# Antibody substitutions against a DUF7674 domain protein

The target is a DUF7674 domain-containing protein from Bacteroidota, and the sequence shown may be just one domain of it.

Target sequence: MISQYEVPGLIQDEFPQLTSQLHTSKTALDVYKSVQCFAGFTKEAVKEHNFSLSKKCFKLAEKLYNNGDLILKSVIENNFIYTFSSYMSGSKSDIILIKSIIPTAFYAIYLKQVMQSGC

Starting antibody Fv (VH and VL): VH: QVQLVQSGAEVKKPGASVKVSCKASGYTFTYSIMNWVRQATGQGLEWMGGMDTGGRPVGYAQKFQGRVTMTTNTAISTAYMELSSLRSEDTAVYYCVRTEITFVPGGYLIAAKPWGQGTLVTVSS VL: QSVLTQPPSASGTPGQRVTISCSGSSSNPGNLIFSWYQQLPGTAPKLLIYSNNKRPSGVPDRFSGSKSGTSASLAIGGLQSEDEADYYCAAFDDSRDGAMVFGGGTRLTVL

In silico complex, binder last:
Amino acid sequence: MISQYEVPGLIQDEFPQLTSQLHTSKTALDVYKSVQCFAGFTKEAVKEHNFSLSKKCFKLAEKLYNNGDLILKSVIENNFIYTFSSYMSGSKSDIILIKSIIPTAFYAIYLKQVMQSGC
Amino acid sequence: QVQLVQSGAEVKKPGASVKVSCKASGYTFTYSIMNWVRQATGQGLEWMGGMDTGGRPVGYAQKFQGRVTMTTNTAISTAYMELSSLRSEDTAVYYCVRTEITFVPGGYLIAAKPWGQGTLVTVSS
Amino acid sequence: QSVLTQPPSASGTPGQRVTISCSGSSSNPGNLIFSWYQQLPGTAPKLLIYSNNKRPSGVPDRFSGSKSGTSASLAIGGLQSEDEADYYCAAFDDSRDGAMVFGGGTRLTVL
């Protein structure tokens, strides 16, 4: 099981270019800020149509979610998955492609979030 | 539900040290910080410092740096605050208070509850 | 360097709406997250408002909080004699990872 304290290191190991951003905080909110940074990196990869990098981001996020403690699962759901709405508003062809690379379980969680906010 | 129960009142002489305990009971999965806040008679609330759930210090207020030490014993769910080189102006009620962090869509909520009942520390010769 | 300033006192008559201000004097660009506490004589503070404008269960809806920039306000509608207490604002600076600062407190008198 992945603990909240391992998260900055796991993101840094996969994406070394984020190292300086992940080292800016040694606090009680480290897991939230690390996932926020990672979610922003993923969003930029998607917006730039770098779908190889985007797929790597979604794979890491899925690993963190599936193997994370309850706190990490909650942060991934409420921060990382919640950001999907910020890039699911482009052209229909872009949205179809993005949907094809998002893990099925994540897309299901995203749809629940959209239904709750629209209802 | 979390409850915080503090150790009893203390009378100390100038130059001594005091160690106040704060025992948490109840169960929570939420991320939290244990804070120490003091209040001299007729005065306001003053943050002294805090520690996160994992026993890592959030930090100490500059006024107390070098005189305060905060520790935990996770086996018995108890936090401690030790203040050294006591002076008469350290006479105050000392509170522990837990900051709970709840993750919600797009953000988080912060709530400082519960508060301990307070521990009066009197410094006099 | 966050400092929170409150008026030292406030007053009102039963049924009135009273507001208590809390002004940050920081040049800090970080986001401040405000909370409010009621303290009756001889008791520990009680949380009234958290995360700027949220009420915990059991706090009447006549208590409300708001935030504008680096400042916050507590409003008490339908003032009652039991509202006579000391009121403190506090802030978490989310760039400082959970460190707290308190205002000096406001003594509310119900006339």
């Amino acid at each position: 099981m992945i603990s909240q304290y391992e998260v900055p290191g796991l993101i840094q190991d996969e994406f070394p270019q984020l190292t300086s951003q992940l080292h800016t905080s040694k606090t009680a909110l480290d897991v939230y800020k690390s996932v926020q940074c990672f979610a922003g990196f993923t969003k930029e990869a998607v917006k730039e149509h770098n779908f190889s990098l985007s797929k790597k981001c979604f794979k890491l996020a899925e690993k963190l979610y599936n193997n994370g403690d309850l706190i990490l699962k909650s942060v991934i759901e409420n921060n990382f998955i919640y950001t999907f709405s910020s890039y699911m508003s482009g052209s229909k062809s872009d949205i179809i492609l993005i949907k094809s690379i998002i893990p099925t379980a994540f897309y299901a969680i995203y749809l629940k979030q959209v239904m709750q906010s629209g209802c | 539900q979390v409850q915080l129960v503090q150790s009893g009142a203390e009378v100390k002489k100038p130059g001594a040290s005091v160690k106040v305990s704060c025992k948490a009971s109840g169960y929570t999965f939420t991320y939290s910080i244990m804070n120490w806040v003091r209040q001299a008679t007729g005065q306001g609330l003053e943050w002294m410092g805090g520690m996160d759930t994992g026993g890592r210090p959030v930090g100490y207020a500059q006024k107390f740096q070098g005189r305060v030490t905060m520790t935990t014993n996770t086996a018995i769910s108890t936090a401690y605050m030790e203040l050294s080189s006591l002076r008469s102006e350290d006479t105050a009620v000392y509170y522990c208070v837990r900051t709970e962090i709840t993750f919600v869509p797009g953000g988080y909520l912060i709530a400082a509850k519960p508060w301990g009942q307070g521990t009066l520390v009197t410094v006099s010769s | 360097q966050s400092v929170l300033t409150q008026p030292p006192s406030a007053s009102g008559t039963p049924g009135q709406r009273v507001t208590i201000s809390c002004s940050g004097s920081s040049s800090n660009p970080g986001n401040l997250i405000f909370s409010w506490y009621q303290q009756l004589p001889g008791t520990a503070p009680k949380l009234l408002i958290y995360s700027n404008n949220k009420r915990p269960s059991g706090v009447p809806d006549r208590f409300s909080g708001s935030k504008s920039g680096t400042s916050a306000s507590l409003a008490i509608g339908g003032l009652q004699s039991e509202d006579e207490a000391d009121y403190y604002c506090a802030a978490f600076d989310d760039s400082r990872d959970g460190a707290m600062v308190f205002g000096g407190g406001t003594r509310l008198t119900v006339l």

The site is mostly helical. It brings together Y5 near the N terminus, the loop around A28 with neighbouring L29, Y32 and K33, and a surface running from L70 to Y82. Target residues have no prefix, while H: and L: mark the antibody's heavy and light chains, each numbered sequentially.

All structures and binding effects here come from a prediction model's view of the interface, not from measurement. Each mutant is made from the baseline, the best design so far, and compared with it.

## 1. H:P57I

With H:P57I in CDR-H2, computed binding goes up, and the mutant becomes the baseline. The proline has no lasting contact with the target, whereas isoleucine lies against K26, whose long side chain offers some nonpolar surface. Elsewhere, the H:G55 backbone gains a hydrogen bond to Y5 and H:F103 reaches I71, while H:F29 leaves L70 and H:Y31 leaves Q4 and A28. The benefit may therefore come partly from a wider readjustment.

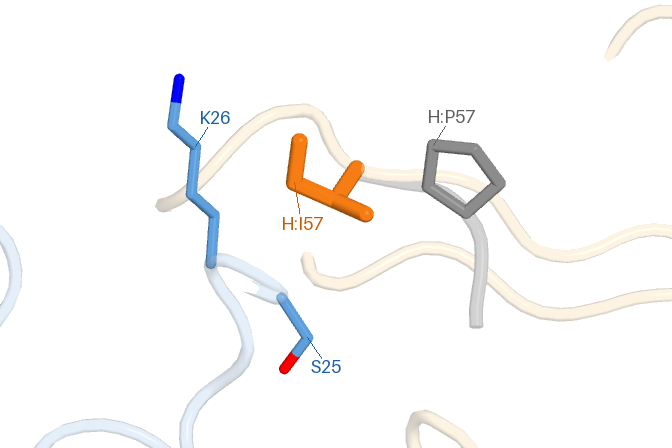
H:P57I beside S25 and K26, with the old side chain in gray, the new one in orange and target residues in blue. Each close-up shows one of several predicted models, with close polar atoms joined by dashes; the description keeps to bonds found in a majority of the models.

## 2. H:G54D

The CDR-H2 mutant H:G54D ranks lower. Glycine only grazes Y5, while aspartate both packs against it and hydrogen bonds to it. However, H:D52 loses its packing with Y5, H:G55 its hydrogen bond to Y5, and H:I57 its contact with K26. The new interactions seem to displace a more favorable arrangement of the loop.

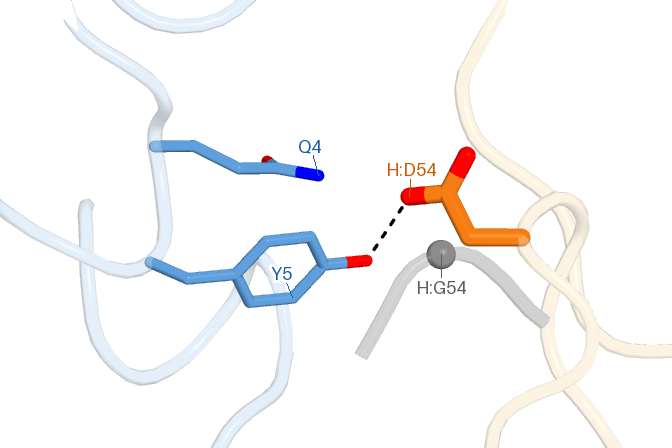
H:G54D with target residues Q4 and Y5.

## 3. L:R96D

L:R96D leaves computed binding about where it was, so the baseline keeps arginine. Neither residue makes a steady contact with the target from this CDR-L3 position, which probably explains why even a charge reversal matters so little.

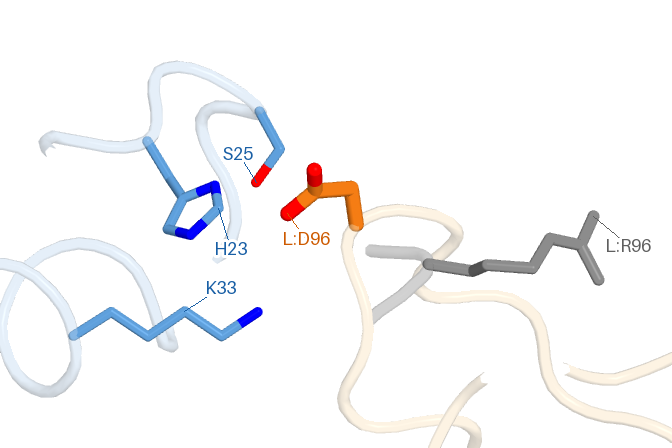
L:R96D shown with H23, S25 and K33.

## 4. H:F103G

The modelled interface deteriorates with H:F103G. This CDR-H3 phenylalanine sits against Y32, I71 and V75, and its backbone hydrogen bonds to N78. Glycine merely brushes Y32 and N78, the antibody shifts on the target, and H:D52 and H:G55 lose their hydrogen bonds to Y5. The ring appears both to cover a hydrophobic patch and to steady the antibody's orientation.

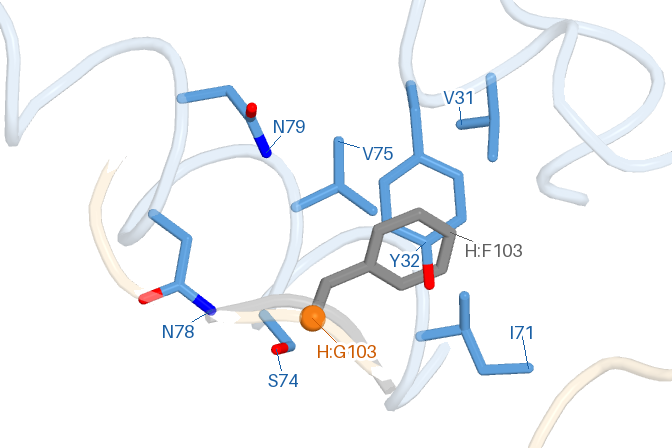
H:F103G among target residues including Y32, I71, V75 and N78.

## 5. H:I101L

By the model, H:I101L is far less likely to bind. Both isomers pack against L29 from CDR-H3, so the local contact does not explain so large a drop. H:Y31 gains A28, but CDR-H2 loses contacts with Y5 and K26. One possibility is that isoleucine's branch near the backbone helps set a geometry on which other loops depend.

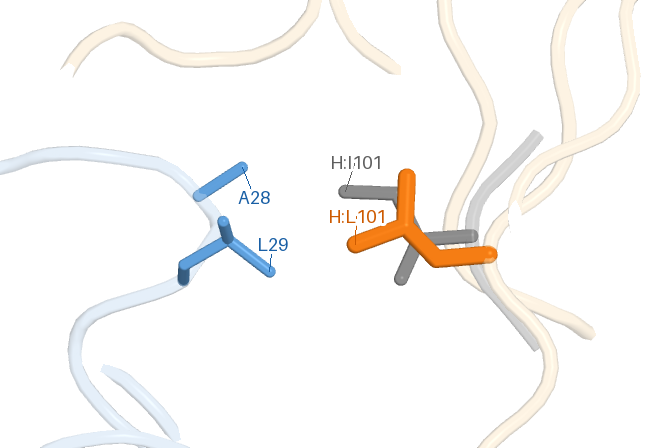
H:I101L next to A28 and L29.

## 6. H:Y108G

Computed binding goes down sharply with H:Y108G. In the baseline, this CDR-H3 tyrosine rests on L29 and Y32, an aliphatic and aromatic pair well suited to a broad ring. With glycine, the model cannot place the antibody reliably, so its contacts cannot be interpreted. The tyrosine looks like a main anchor.

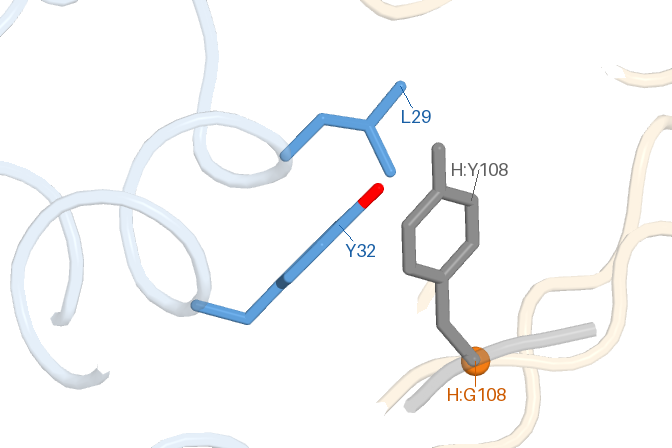
H:Y108G with L29 and Y32 of the target.

## 7. H:Y31Q

H:Y31Q, in CDR-H1, ranks far lower. Tyrosine lies across L70 and I71, but glutamine makes only a glancing contact with I71. A flexible polar amide is probably a poor replacement for an aromatic ring against these hydrophobic helix residues.

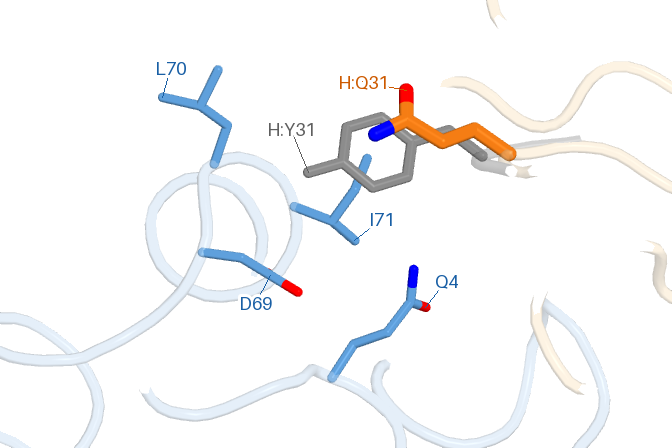
H:Y31Q alongside Q4, D69, L70 and I71.

## 8. H:Y108V

With H:Y108V, the modelled interface deteriorates severely. Valine retains the tyrosine's contact with Y32 but not the one with L29. Taken with the glycine mutant, this suggests that hydrophobicity alone is insufficient here, and that the side chain must be large enough to span both residues.

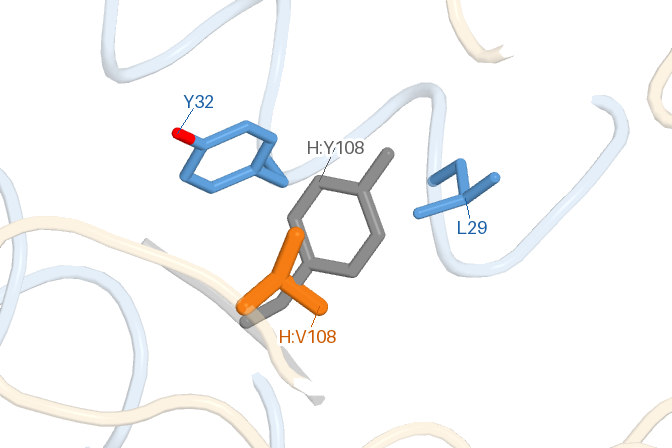
H:Y108V beside L29 and Y32.

## 9. L:G98L

The modelled interface improves with L:G98L, which joins H:P57I in the baseline. Glycine at this CDR-L3 position has no consistent target contact, while leucine reaches L29. Since H:I101 and H:Y108 already touch that residue, the light chain plausibly helps bury it more completely in nonpolar surroundings.

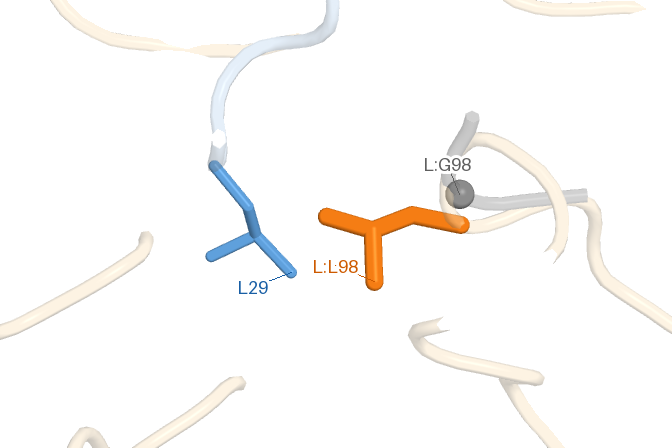
L:G98L with target residue L29.

## 10. H:Y31G

H:Y31G makes the antibody less likely to bind, by the model. The ring's packing against L70 and I71 gives way to faint contacts with Q4, Y5, A28 and I71, and H:I33 loses A28. Neither glycine nor glutamine replaces the tyrosine, supporting the idea that this patch favors a large side chain with a nonpolar face.

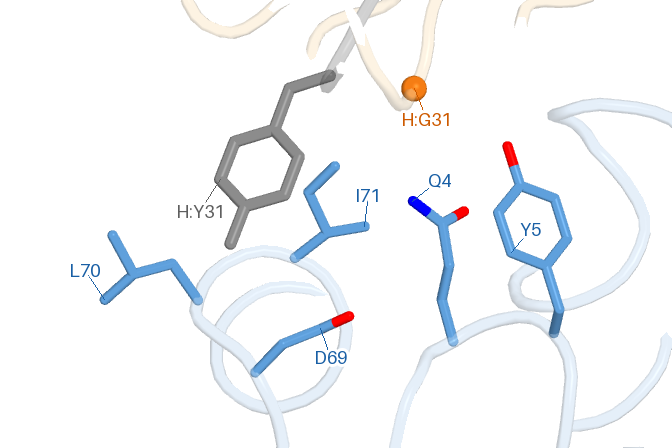
H:Y31G shown with Q4, Y5, D69, L70 and I71.

## 11. H:V104S

Computed binding goes down with H:V104S in CDR-H3. Valine only skims N78 and N79, and the serine mutant adds a hydrogen bond from its backbone to N79, so the contacts do not account for the loss. Valine may instead help shape the loop next to H:F103.

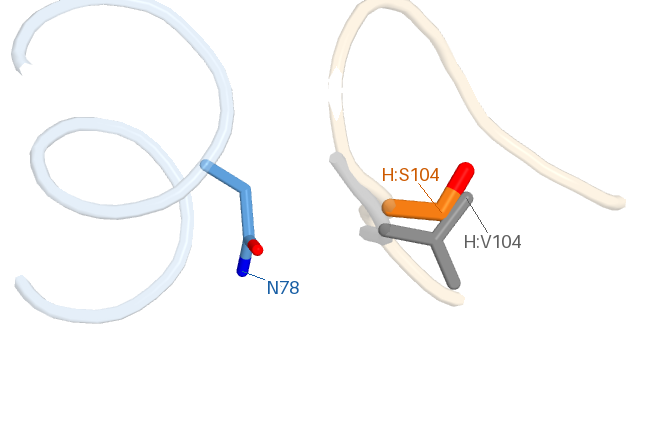
H:V104S near N78.

## 12. L:D94V

L:D94V ranks about level with the baseline and is not carried forward. The aspartate's backbone hydrogen bond to K33 is replaced by valine packing against L29. H:F103 also reaches L29 and L:D97 hydrogen bonds to the A28 backbone, while H:D52 loses A28. The gains and losses from this CDR-L3 substitution appear to cancel.

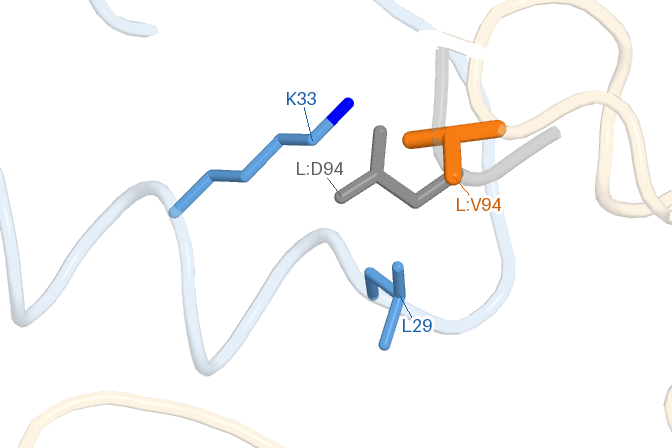
L:D94V with L29 and K33.

## 13. H:I57P

Restoring the starting proline with H:I57P ranks lower, so isoleucine stays. The K26 contact disappears, along with the packing of H:Y31 on L70, H:I33 on A28 and H:D52 on Y5. CDR-H3 picks up contacts with A28 and Y32, but L:D97 comes close to D30, another negative charge. The result agrees with mutant 1 and suggests that isoleucine still helps with L:G98L present.

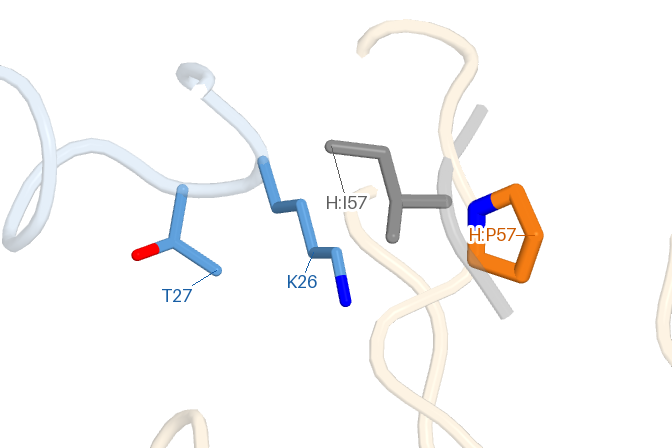
H:I57P beside K26 and T27.

## 14. H:G55A

The modelled interface deteriorates when CDR-H2 takes H:G55A. Glycine hydrogen bonds to Y5 through its backbone, whereas alanine simply packs against it, and both H:I33 and H:D52 lose A28. Glycine may permit a backbone conformation or close approach that even a methyl group disturbs.

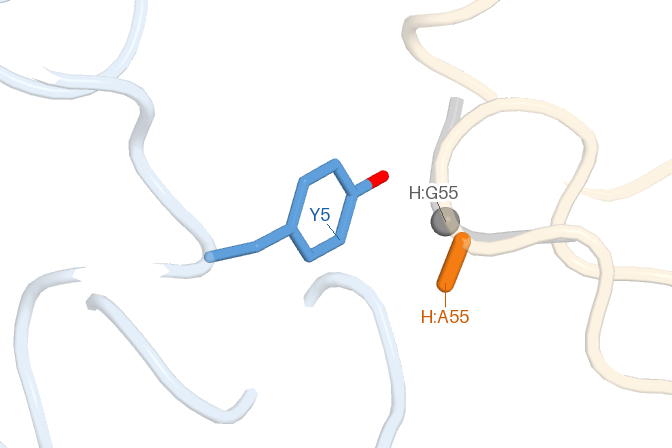
H:G55A next to Y5.

## 15. H:F103Y

H:F103Y is more likely to bind, by the model, and enters the baseline. Tyrosine preserves the phenylalanine's packing with Y32, I71 and V75 and its backbone hydrogen bond to N78, while adding a hydrogen bond to the backbone of A28. H:P105 loses its contact with N78. The likely advantage is that the hydroxyl finds a polar partner while the ring keeps the hydrophobic packing that glycine gives up.

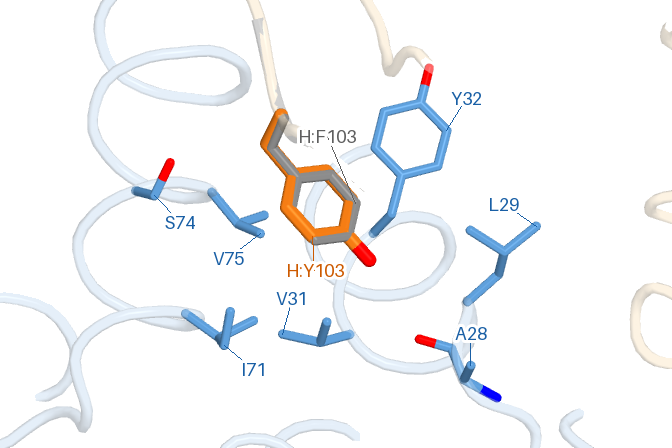
H:F103Y among target residues including A28, Y32, I71 and V75.

## 16. L:D94M

Computed binding is essentially unchanged by L:D94M, and aspartate is retained. Like valine, methionine trades the backbone hydrogen bond to K33 for packing against L29. H:Y103 also gains L29, and the H:V104 backbone bonds to N79. With L:L98 already in place, further packing around L29 may offer only enough to offset the lost bond.

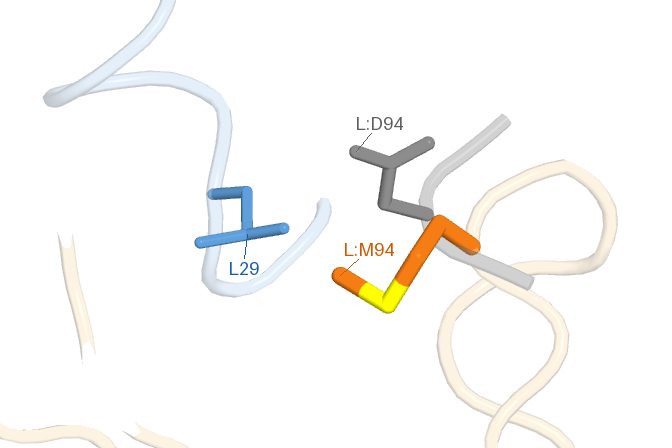
L:D94M with L29 of the target.

## The best design and what the target favors

The best design carries H:P57I, L:G98L and H:F103Y. It ranks far higher than the starting antibody, and its interface is predicted with confidence.

Final sequence: VH: QVQLVQSGAEVKKPGASVKVSCKASGYTFTYSIMNWVRQATGQGLEWMGGMDTGGRIVGYAQKFQGRVTMTTNTAISTAYMELSSLRSEDTAVYYCVRTEITYVPGGYLIAAKPWGQGTLVTVSS VL: QSVLTQPPSASGTPGQRVTISCSGSSSNPGNLIFSWYQQLPGTAPKLLIYSNNKRPSGVPDRFSGSKSGTSASLAIGGLQSEDEADYYCAAFDDSRDLAMVFGGGTRLTVL

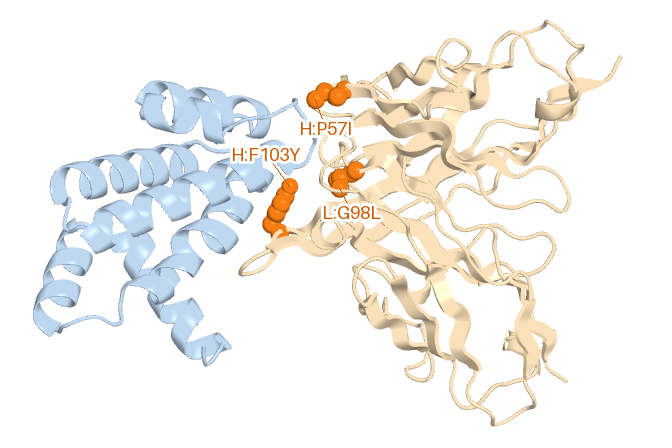
The whole final complex, with the target in pale blue, the antibody in pale orange and the side chains that differ from the start as orange spheres.

The predictions favor aromatic side chains over the target's hydrophobic helical surfaces. H:Y108 spans L29 and Y32, H:Y31 covers L70 and I71, and H:Y103 packs against Y32, I71 and V75 while hydrogen bonding to the A28 backbone. Aliphatic residues complete the packing, with H:I101 and L:L98 on L29 and H:I57 on K26. Shape seems to matter as much as hydrophobicity, since leucine is a very poor stand-in for H:I101 in the model.

Around this core, the preferred design has hydrogen bonds from H:D52 and the H:G55 backbone to Y5, and from the CDR-H3 backbone to N78 and N79. L:D94 and L:R96 tolerate the substitutions tried, without benefit.

For computed binding, the changes to avoid are removing any of those aromatic rings, replacing H:G54 with aspartate or H:G55 with alanine, returning H:I57 to proline, and swapping H:V104 for serine. Overall, the predictions favor additions that extend the interface while preserving its aromatic packing and the fit of CDR-H2 around Y5.